# Side-chain changes in a minibinder against a Streptosporangiales protein

The target is a pyridoxamine 5'-phosphate oxidase N-terminal domain-containing protein from Streptosporangiales.

Target sequence: MASGKRDKIKMSPEEIAAFLDESFKVQVATIGKDGEPHLVTMFYALLEGRIAFTTYRSSQKVLNLRRDPTMTCLVEDGVQYSELRGVALYGTGRIVEDMDELMKVGVVVGSRMAGLPVPKVGEPVDPAFAEGVRQAMSKRVLVVMEPDRIVSWDHAKA

Starting binder sequence: MEKLVRMMTSSKDPKVLKKVKKAAEKLLKKFKKDGFLAEVEKDKDMKNVFYAAMGLVGYLNANYGGLTEEEMYKAIKRLTIDFMKD

The predicted pose of the binder on its target:
């Protein structure tokens, strides 16, 4: 008898890490000026295990985060009910303007967008490459998800 | 051109540099023929993203896989367009 059905389908910390590592799109919610939910889909990478993405510093999500850092993220997949998986992360978005940190994530995100083999985040960026792409990244910031609470489900465990 | 080649490879081997330069020239010629380069040149930000995409795809090809010129062309175009929306 499954008592605590929520506990049965919950992912372990290791399963969450693997799920986030194999996924590449995240739904990002931020709080608008009048309390309106702002929701967008972003390509992301894992920076030291945390969801991170690059975006224009002038974007609505960045303006929202500078006013109120509250951020919720959802990563999910599956089509049929029995295969649905998801991780919801509640916390804050930390804005990082360091170009070296931004480039680590940008390379991975760009590789995923291009449909190419994806390097690991944290591999050294060649200085000539970094200098050459700096202008393309100059209007962007890095956003790092700082989770306070994580909820997960994997219906294949049911 | 020389800047682009250095983005695409860290090799100092003259044979590698020559191959990378030739590949970059072929890609640019193809983007010119299909009109994409003209679109890129209309917008400074798109131009910056385009050349970064050229560099990234070249870098990934050199380090992680042997891509055909057609695969590189498609990847660069898709990345340029999609990253401008991101």
């Amino acid at each position: 008898m499954a008592s605590g059905k929520r506990d049965k389908i919950k992912m372990s910390p290791e399963e969450i890490a693997a799920f986030l590592d194999e996924s590449f799109k995240v739904q990002v919610a931020t709080i608008g000026k009048d309390g309106e939910p702002h929701l967008v889909t972003m390509f992301y990478a894992l920076l030291e295990g945390r969801i991170a993405f690059t975006t224009y510093r002038s974007s609505q999500k960045v303006l929202n985060l500078r006013r109120d850092p509250t951020m919720t993220c959802l990563v999910e997949d599956g089509v049929q009910y029995s295969e649905l998986r998801g991780v919801a992360l509640y916390g804050t978005g930390r804005i990082v303007e360091d170009m070296d940190e931004l480039m680590k994530v940008g390379v991975v995100v760009g590789s995923r967008m291009a449909g190419l083999p994806v390097p690991k985040v944290g591999e050294p960026v060649d200085p000539a490459f970094a200098e050459g792409v700096r202008q393309a990244m100059s209007k962007r910031v890095l956003v790092v998800m700082e989770p306070d609470r994580i909820v997960s489900w994997d219906h294949a465990k049911a | 051109m020389e800047k682009l080649v250095r983005m695409m490879t860290s090799s100092k081997d003259p044979k590698v540099l020559k191959k990378v330069k030739k590949a970059a020239e072929k890609l640019l010629k193809k983007f010119k023929k299909d009109g994409f380069l003209a679109e890129v040149e209309k917008d400074k930000d798109m131009k910056n993203v385009f050349y970064a995409a050229m560099g990234l795809v070249g870098y990934l090809n050199a380090n992680y896989g042997g891509l055909t010129e057609e695969e590189m062309y498609k990847a660069i175009k898709r990345l340029t367009i999609d990253f401008m929306k991101d």

All structures and binding effects described here are predicted by computation, not measured in a laboratory.

## Round 1: L60S

Leu60, in binder helix 4, rests against the target's Ser111, Leu116 and Pro119. What happens when it becomes a small, polar serine?

Result: The change is predicted to improve binding, and this design becomes the incumbent. Ser60 keeps only the Leu116 contact. Elsewhere, binder Asp45 trades its salt bridge with target Lys139 for a hydrogen bond to target Tyr56, and binder Tyr64 loses its hydrogen bond to target Glu123. A smaller residue may let the helix settle more comfortably against the target loop.

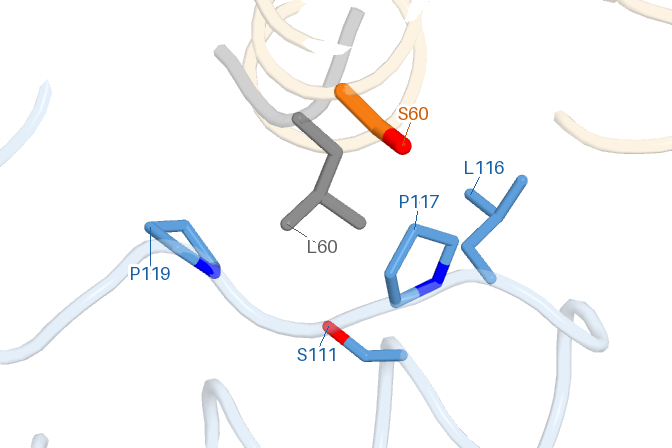
L60S beside target Ser111, Leu116 and Pro119, with the old side chain in gray, the new one in orange and target residues in blue. Throughout, dashed lines are the polar contacts of just the one model drawn; some don't hold up in repeat predictions, and the text doesn't count them.

## Round 2: D86Q

The binder's last residue, Asp86, only grazes a target patch that includes Met42, Thr54 and Thr55. How does a longer, neutral glutamine fare?

Result: D86Q is computed to be favorable and is carried forward. Gln86 lies against target Met42 and Phe43 and hydrogen-bonds to the backbone of Phe43 and Thr54, while its own backbone bonds to Thr55. The backbone of binder Met84 also gains a bond to target Tyr56. Glutamine probably suits these strands because it reaches farther than aspartate and its amide can donate hydrogen bonds.

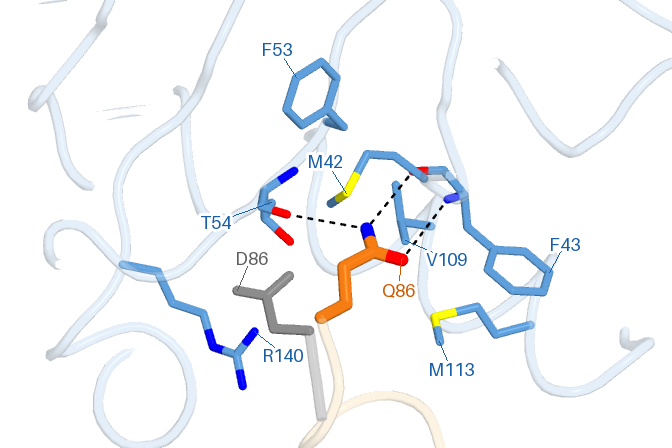
D86Q with target Met42, Phe43, Thr54 and Met113.

## Round 3: R6M

Arg6, in binder helix 1, makes glancing contact with target Asp126, Ala128 and Phe129. Does exchanging it for a nonpolar methionine matter?

Result: The change is predicted to be harmless but brings no gain, so the incumbent stays. Met6 settles against target Ala128, a contact perhaps too peripheral to matter.

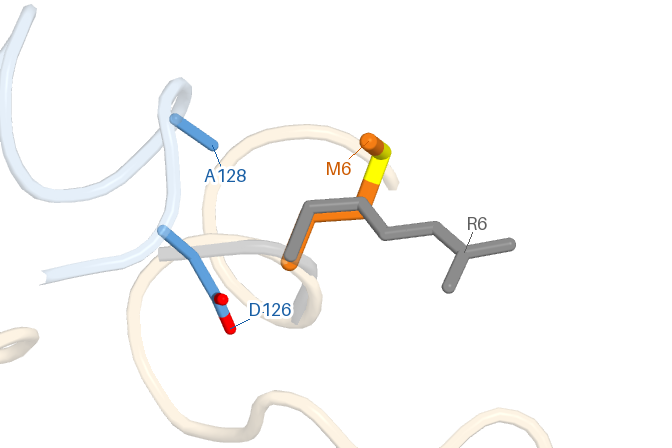
R6M near target Asp126 and Ala128.

## Round 4: L56D and Y64K

In binder helix 4, Leu56 sits against target Gly110 and Phe129, and Tyr64 against target Pro117. What follows when they become aspartate and lysine?

Result: The pair is predicted to impair binding severely and is dropped. Asp56 hydrogen-bonds to target Ser111 and still meets Phe129, while Lys64 keeps the Pro117 contact. Burying a charge in leucine's largely nonpolar site probably costs more than the new bonds repay, though the loss cannot be assigned to either change alone.

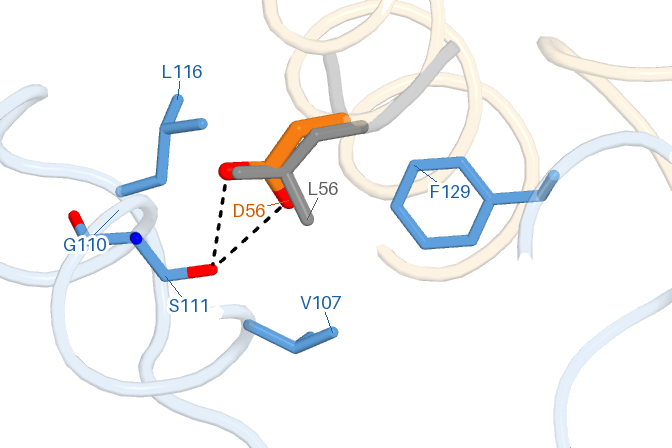
L56D among target Gly110, Ser111, Leu116 and Phe129.

## Round 5: D82E

Asp82, in binder helix 5, just brushes target Met113. What does glutamate, with the same charge and a longer reach, do here?

Result: The effect is computed to be neutral, leaving the incumbent in place. Glu82 scarcely engages Met113 either, so the added length seems to find no useful partner.

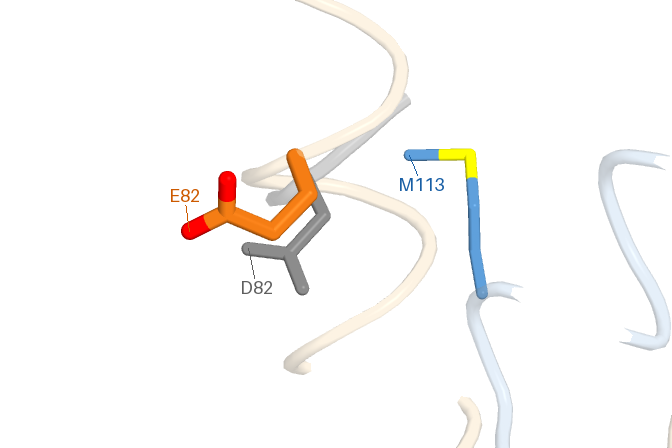
D82E next to target Met113.

## Round 6: A52F

Ala52, in binder helix 4, faces target Phe129, Gly132, Val133 and Ala136 with little contact. How does the interface respond to a bulky phenylalanine?

Result: A52F is predicted to be helpful and joins the incumbent. The ring presses against target Val107, Val133 and Ala136, apparently filling a hydrophobic space between target helices that alanine leaves empty. Target Tyr56 also gains close contact with binder Asp45 and loses its bond to binder Met84.

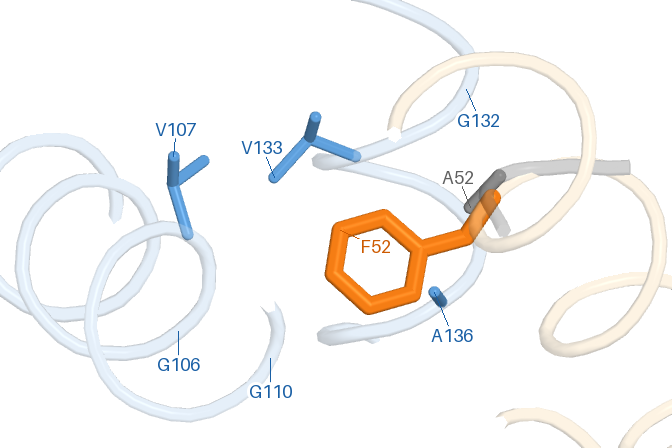
A52F among target Val107, Gly110, Val133 and Ala136.

## Round 7: F83L

Phe83, in binder helix 5, nestles against target Gly110, Met113, Met137 and Arg140, and its backbone hydrogen-bonds to Arg140. What is the effect of putting leucine there?

Result: The change is computed to be unfavorable, so Phe83 stays. Leu83 retains Met113, Arg140 and the backbone bond but no longer reaches Gly110 or Met137. Although hydrophobic, leucine is probably too small to fill this pocket.

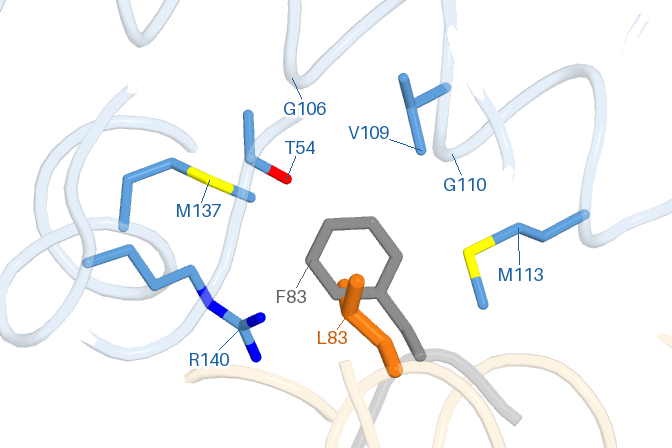
F83L with target Gly110, Met113, Met137 and Arg140.

## Round 8: D45P

Asp45, in binder helix 4, leans on target Tyr56 and hydrogen-bonds to it. What happens with proline in its place?

Result: D45P is predicted to be harmful and is set aside. Pro45 has no lasting contact with the target, although binder Met84 regains its backbone bond to target Tyr56. Losing aspartate's polar contact is a likely cause, and proline's rigid ring may also disturb the helix.

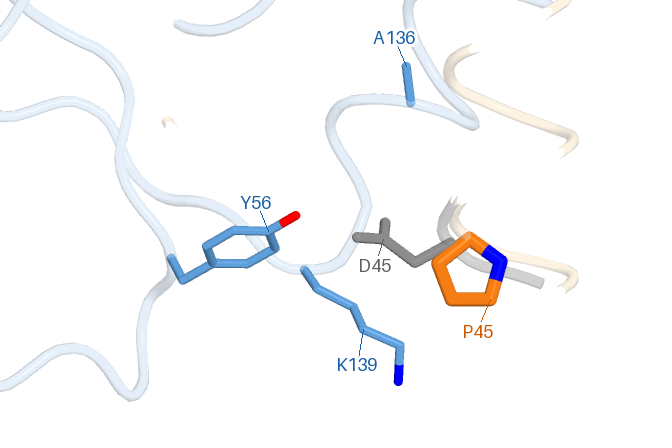
D45P near target Tyr56, Ala136 and Lys139.

## Round 9: Y59Q and N63K

Along binder helix 4, Tyr59 contacts target Val125, while Asn63 hardly reaches target Glu123. How do glutamine and lysine perform at these positions?

Result: Together they are predicted to improve binding, and both enter the incumbent. Lys63 forms a salt bridge with target Glu123, and Gln59 rests on target Phe129, which binder Phe52 now meets too. Charge pairing and a closer fit around Phe129 are both plausible reasons, but neither change is tested alone.

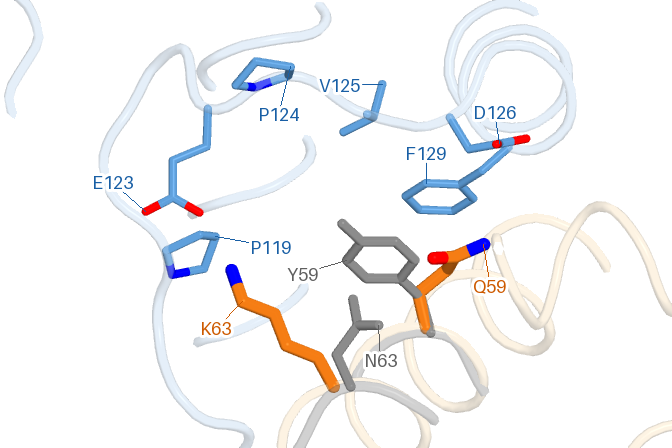
Y59Q and N63K with target Glu123, Val125 and Phe129.

## Round 10: M7L

In the incumbent, Met7 of binder helix 1 skims target Ala128, Phe129 and Gly132. Does a branched leucine make a difference?

Result: Predicted binding is about the same, and Met7 is retained. Leu7 makes firmer contact with target Phe129, while binder Gln86 no longer lies against target Phe43. These shifts may offset each other, or both may be minor.

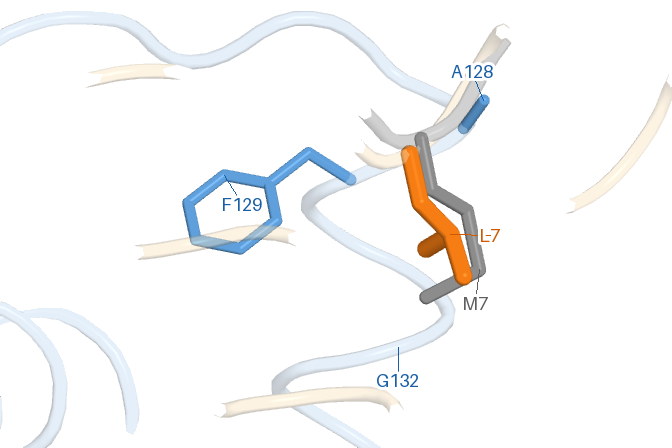
M7L beside target Ala128, Phe129 and Gly132.

## Round 11: M7S and S10K

Binder Met7 lightly touches target Ala128, Phe129 and Gly132, and Ser10, in the following binder loop, sits against target Asp126. What if they become serine and lysine?

Result: The combination is computed to be neutral and is not adopted. Ser7 contacts target Ala128 and Phe129, while Lys10 stays against Asp126 and hydrogen-bonds to the backbone of target Pro124. At the rim of the interface, competition from water may leave such a bond worth little.

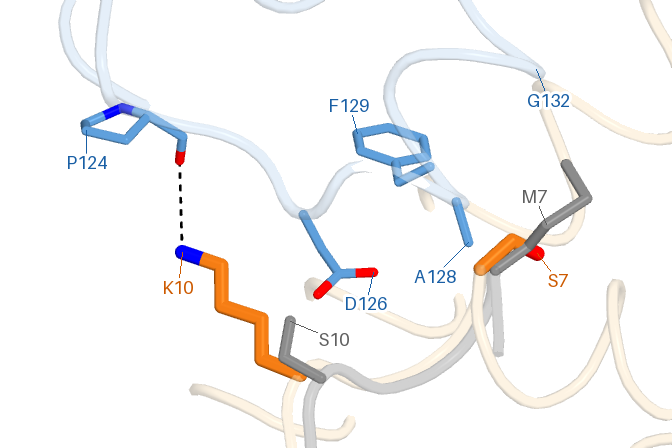
M7S and S10K with target Pro124, Asp126, Ala128 and Phe129.

## Round 12: Q59L and S60A

Gln59 and Ser60, polar residues in binder helix 4, touch target Phe129 and Leu116 respectively. How do nonpolar leucine and alanine compare?

Result: The swap is predicted to be harmless, with no advantage over the incumbent, which stays. Both positions keep their partners, suggesting that fit matters more here than polarity. The salt bridge from binder Lys63 to target Glu123 disappears, so it may be dispensable or its loss compensated.

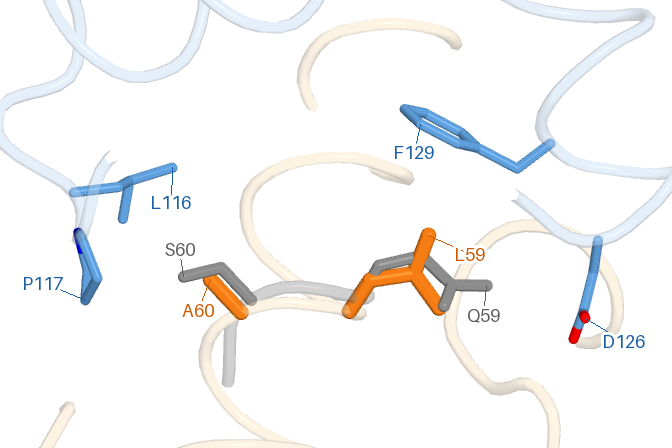
Q59L and S60A beside target Leu116 and Phe129.

## Round 13: M7L and D82E

Binder Met7 has only faint contact with target Ala128, Phe129 and Gly132, as does binder Asp82 with target Met113. What do leucine and glutamate, each tried alone earlier, do in combination?

Result: Binding is computed to be essentially unchanged, and the incumbent stands. Both new side chains remain at the fringe of the interface, which may explain why neither matters much.

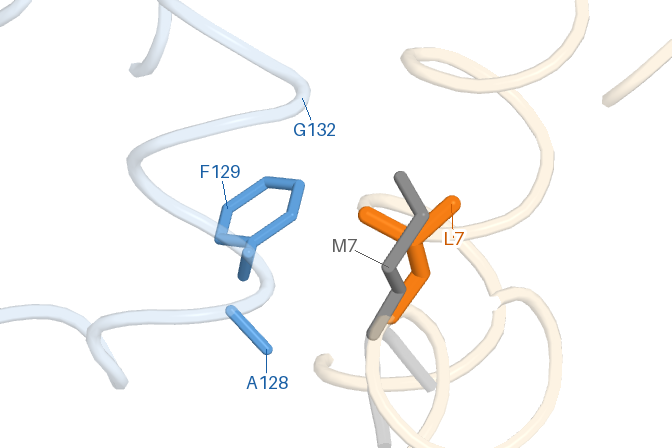
M7L with target Ala128, Phe129 and Gly132.

## Round 14: F83W

Binder Phe83 sits against target Met113, Met137 and Arg140, with its backbone bonded to Arg140. How does this pocket respond to the larger tryptophan?

Result: F83W is predicted to be harmless but no better, so phenylalanine remains. Trp83 keeps those contacts and adds target Gly106, Val109 and Gly110. Meanwhile, binder Gln86 exchanges its bonds to the backbone of target Phe43 and Thr54 for bonds to Thr41 and Tyr56. The pocket appears to have room, but this rearrangement may cancel any benefit of filling it.

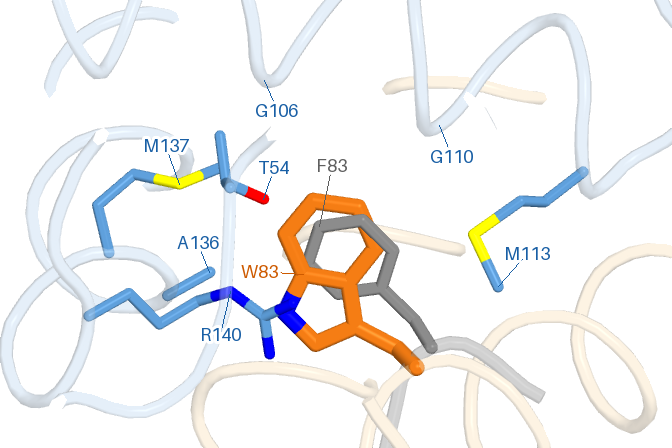
F83W among target Gly106, Gly110, Met113, Met137 and Arg140.

## Round 15: S10G and A23L

Binder loop residue Ser10 contacts target Asp126, whereas Ala23, in binder helix 2, has no persistent target contact. What comes of changing them to glycine and leucine?

Result: The pair is computed to be neutral, and the incumbent is kept. Gly10 only brushes Asp126 and Leu23 stays off the interface, suggesting that the serine contact contributes little.

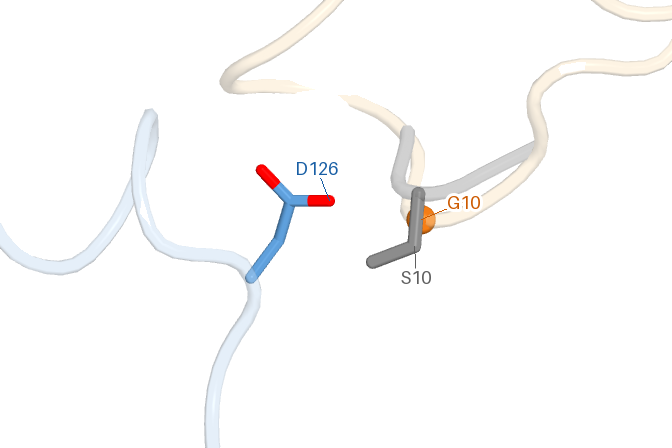
S10G next to target Asp126.

## The final design

The best design overall carries A52F, Y59Q, L60S, N63K and D86Q, which together are predicted to improve binding greatly over the start.

Final binder sequence: MEKLVRMMTSSKDPKVLKKVKKAAEKLLKKFKKDGFLAEVEKDKDMKNVFYFAMGLVGQSNAKYGGLTEEEMYKAIKRLTIDFMKQ

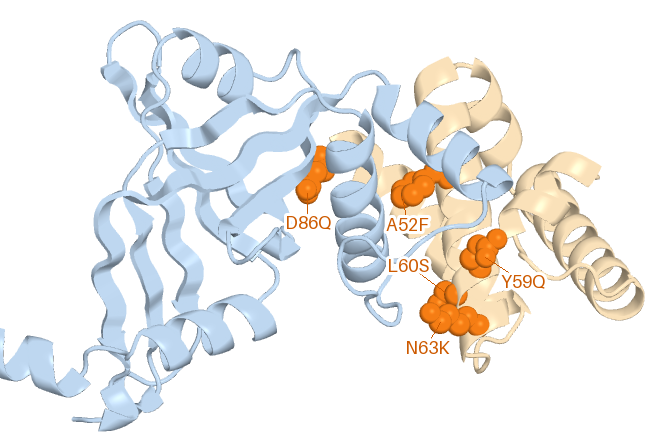
The whole final complex, with the target in pale blue, the binder in pale orange and the side chains that differ from the start as orange spheres.

## What this target wants from a binder

The predictions favor a hydrophobic core on binder helices 4 and 5. Binder Phe52 and Leu56 cover the target surface around Gly110 and Phe129, and binder Leu79 meets target Gly110 and Ala114. Position 52 does better with phenylalanine than alanine, and position 83 prefers a large aromatic, phenylalanine or tryptophan, against target Met113, Met137 and Arg140.

Around that core, the models favor a small residue at binder position 60, aspartate at 45 to bond with target Tyr56, and glutamine at 86 to reach the backbone of the target's strands. Binder Gln59 and Lys63 are favored as a pair, although Leu59 with Ala60 serves about as well without the salt bridge. Binder positions 6, 7, 10, 23 and 82 tolerate the changes tried but show no predicted gain.

The predictions argue against shrinking binder position 83 to leucine, placing proline at 45 and, most strongly, combining aspartate at 56 with lysine at 64, where the charge within the hydrophobic core is the likelier problem.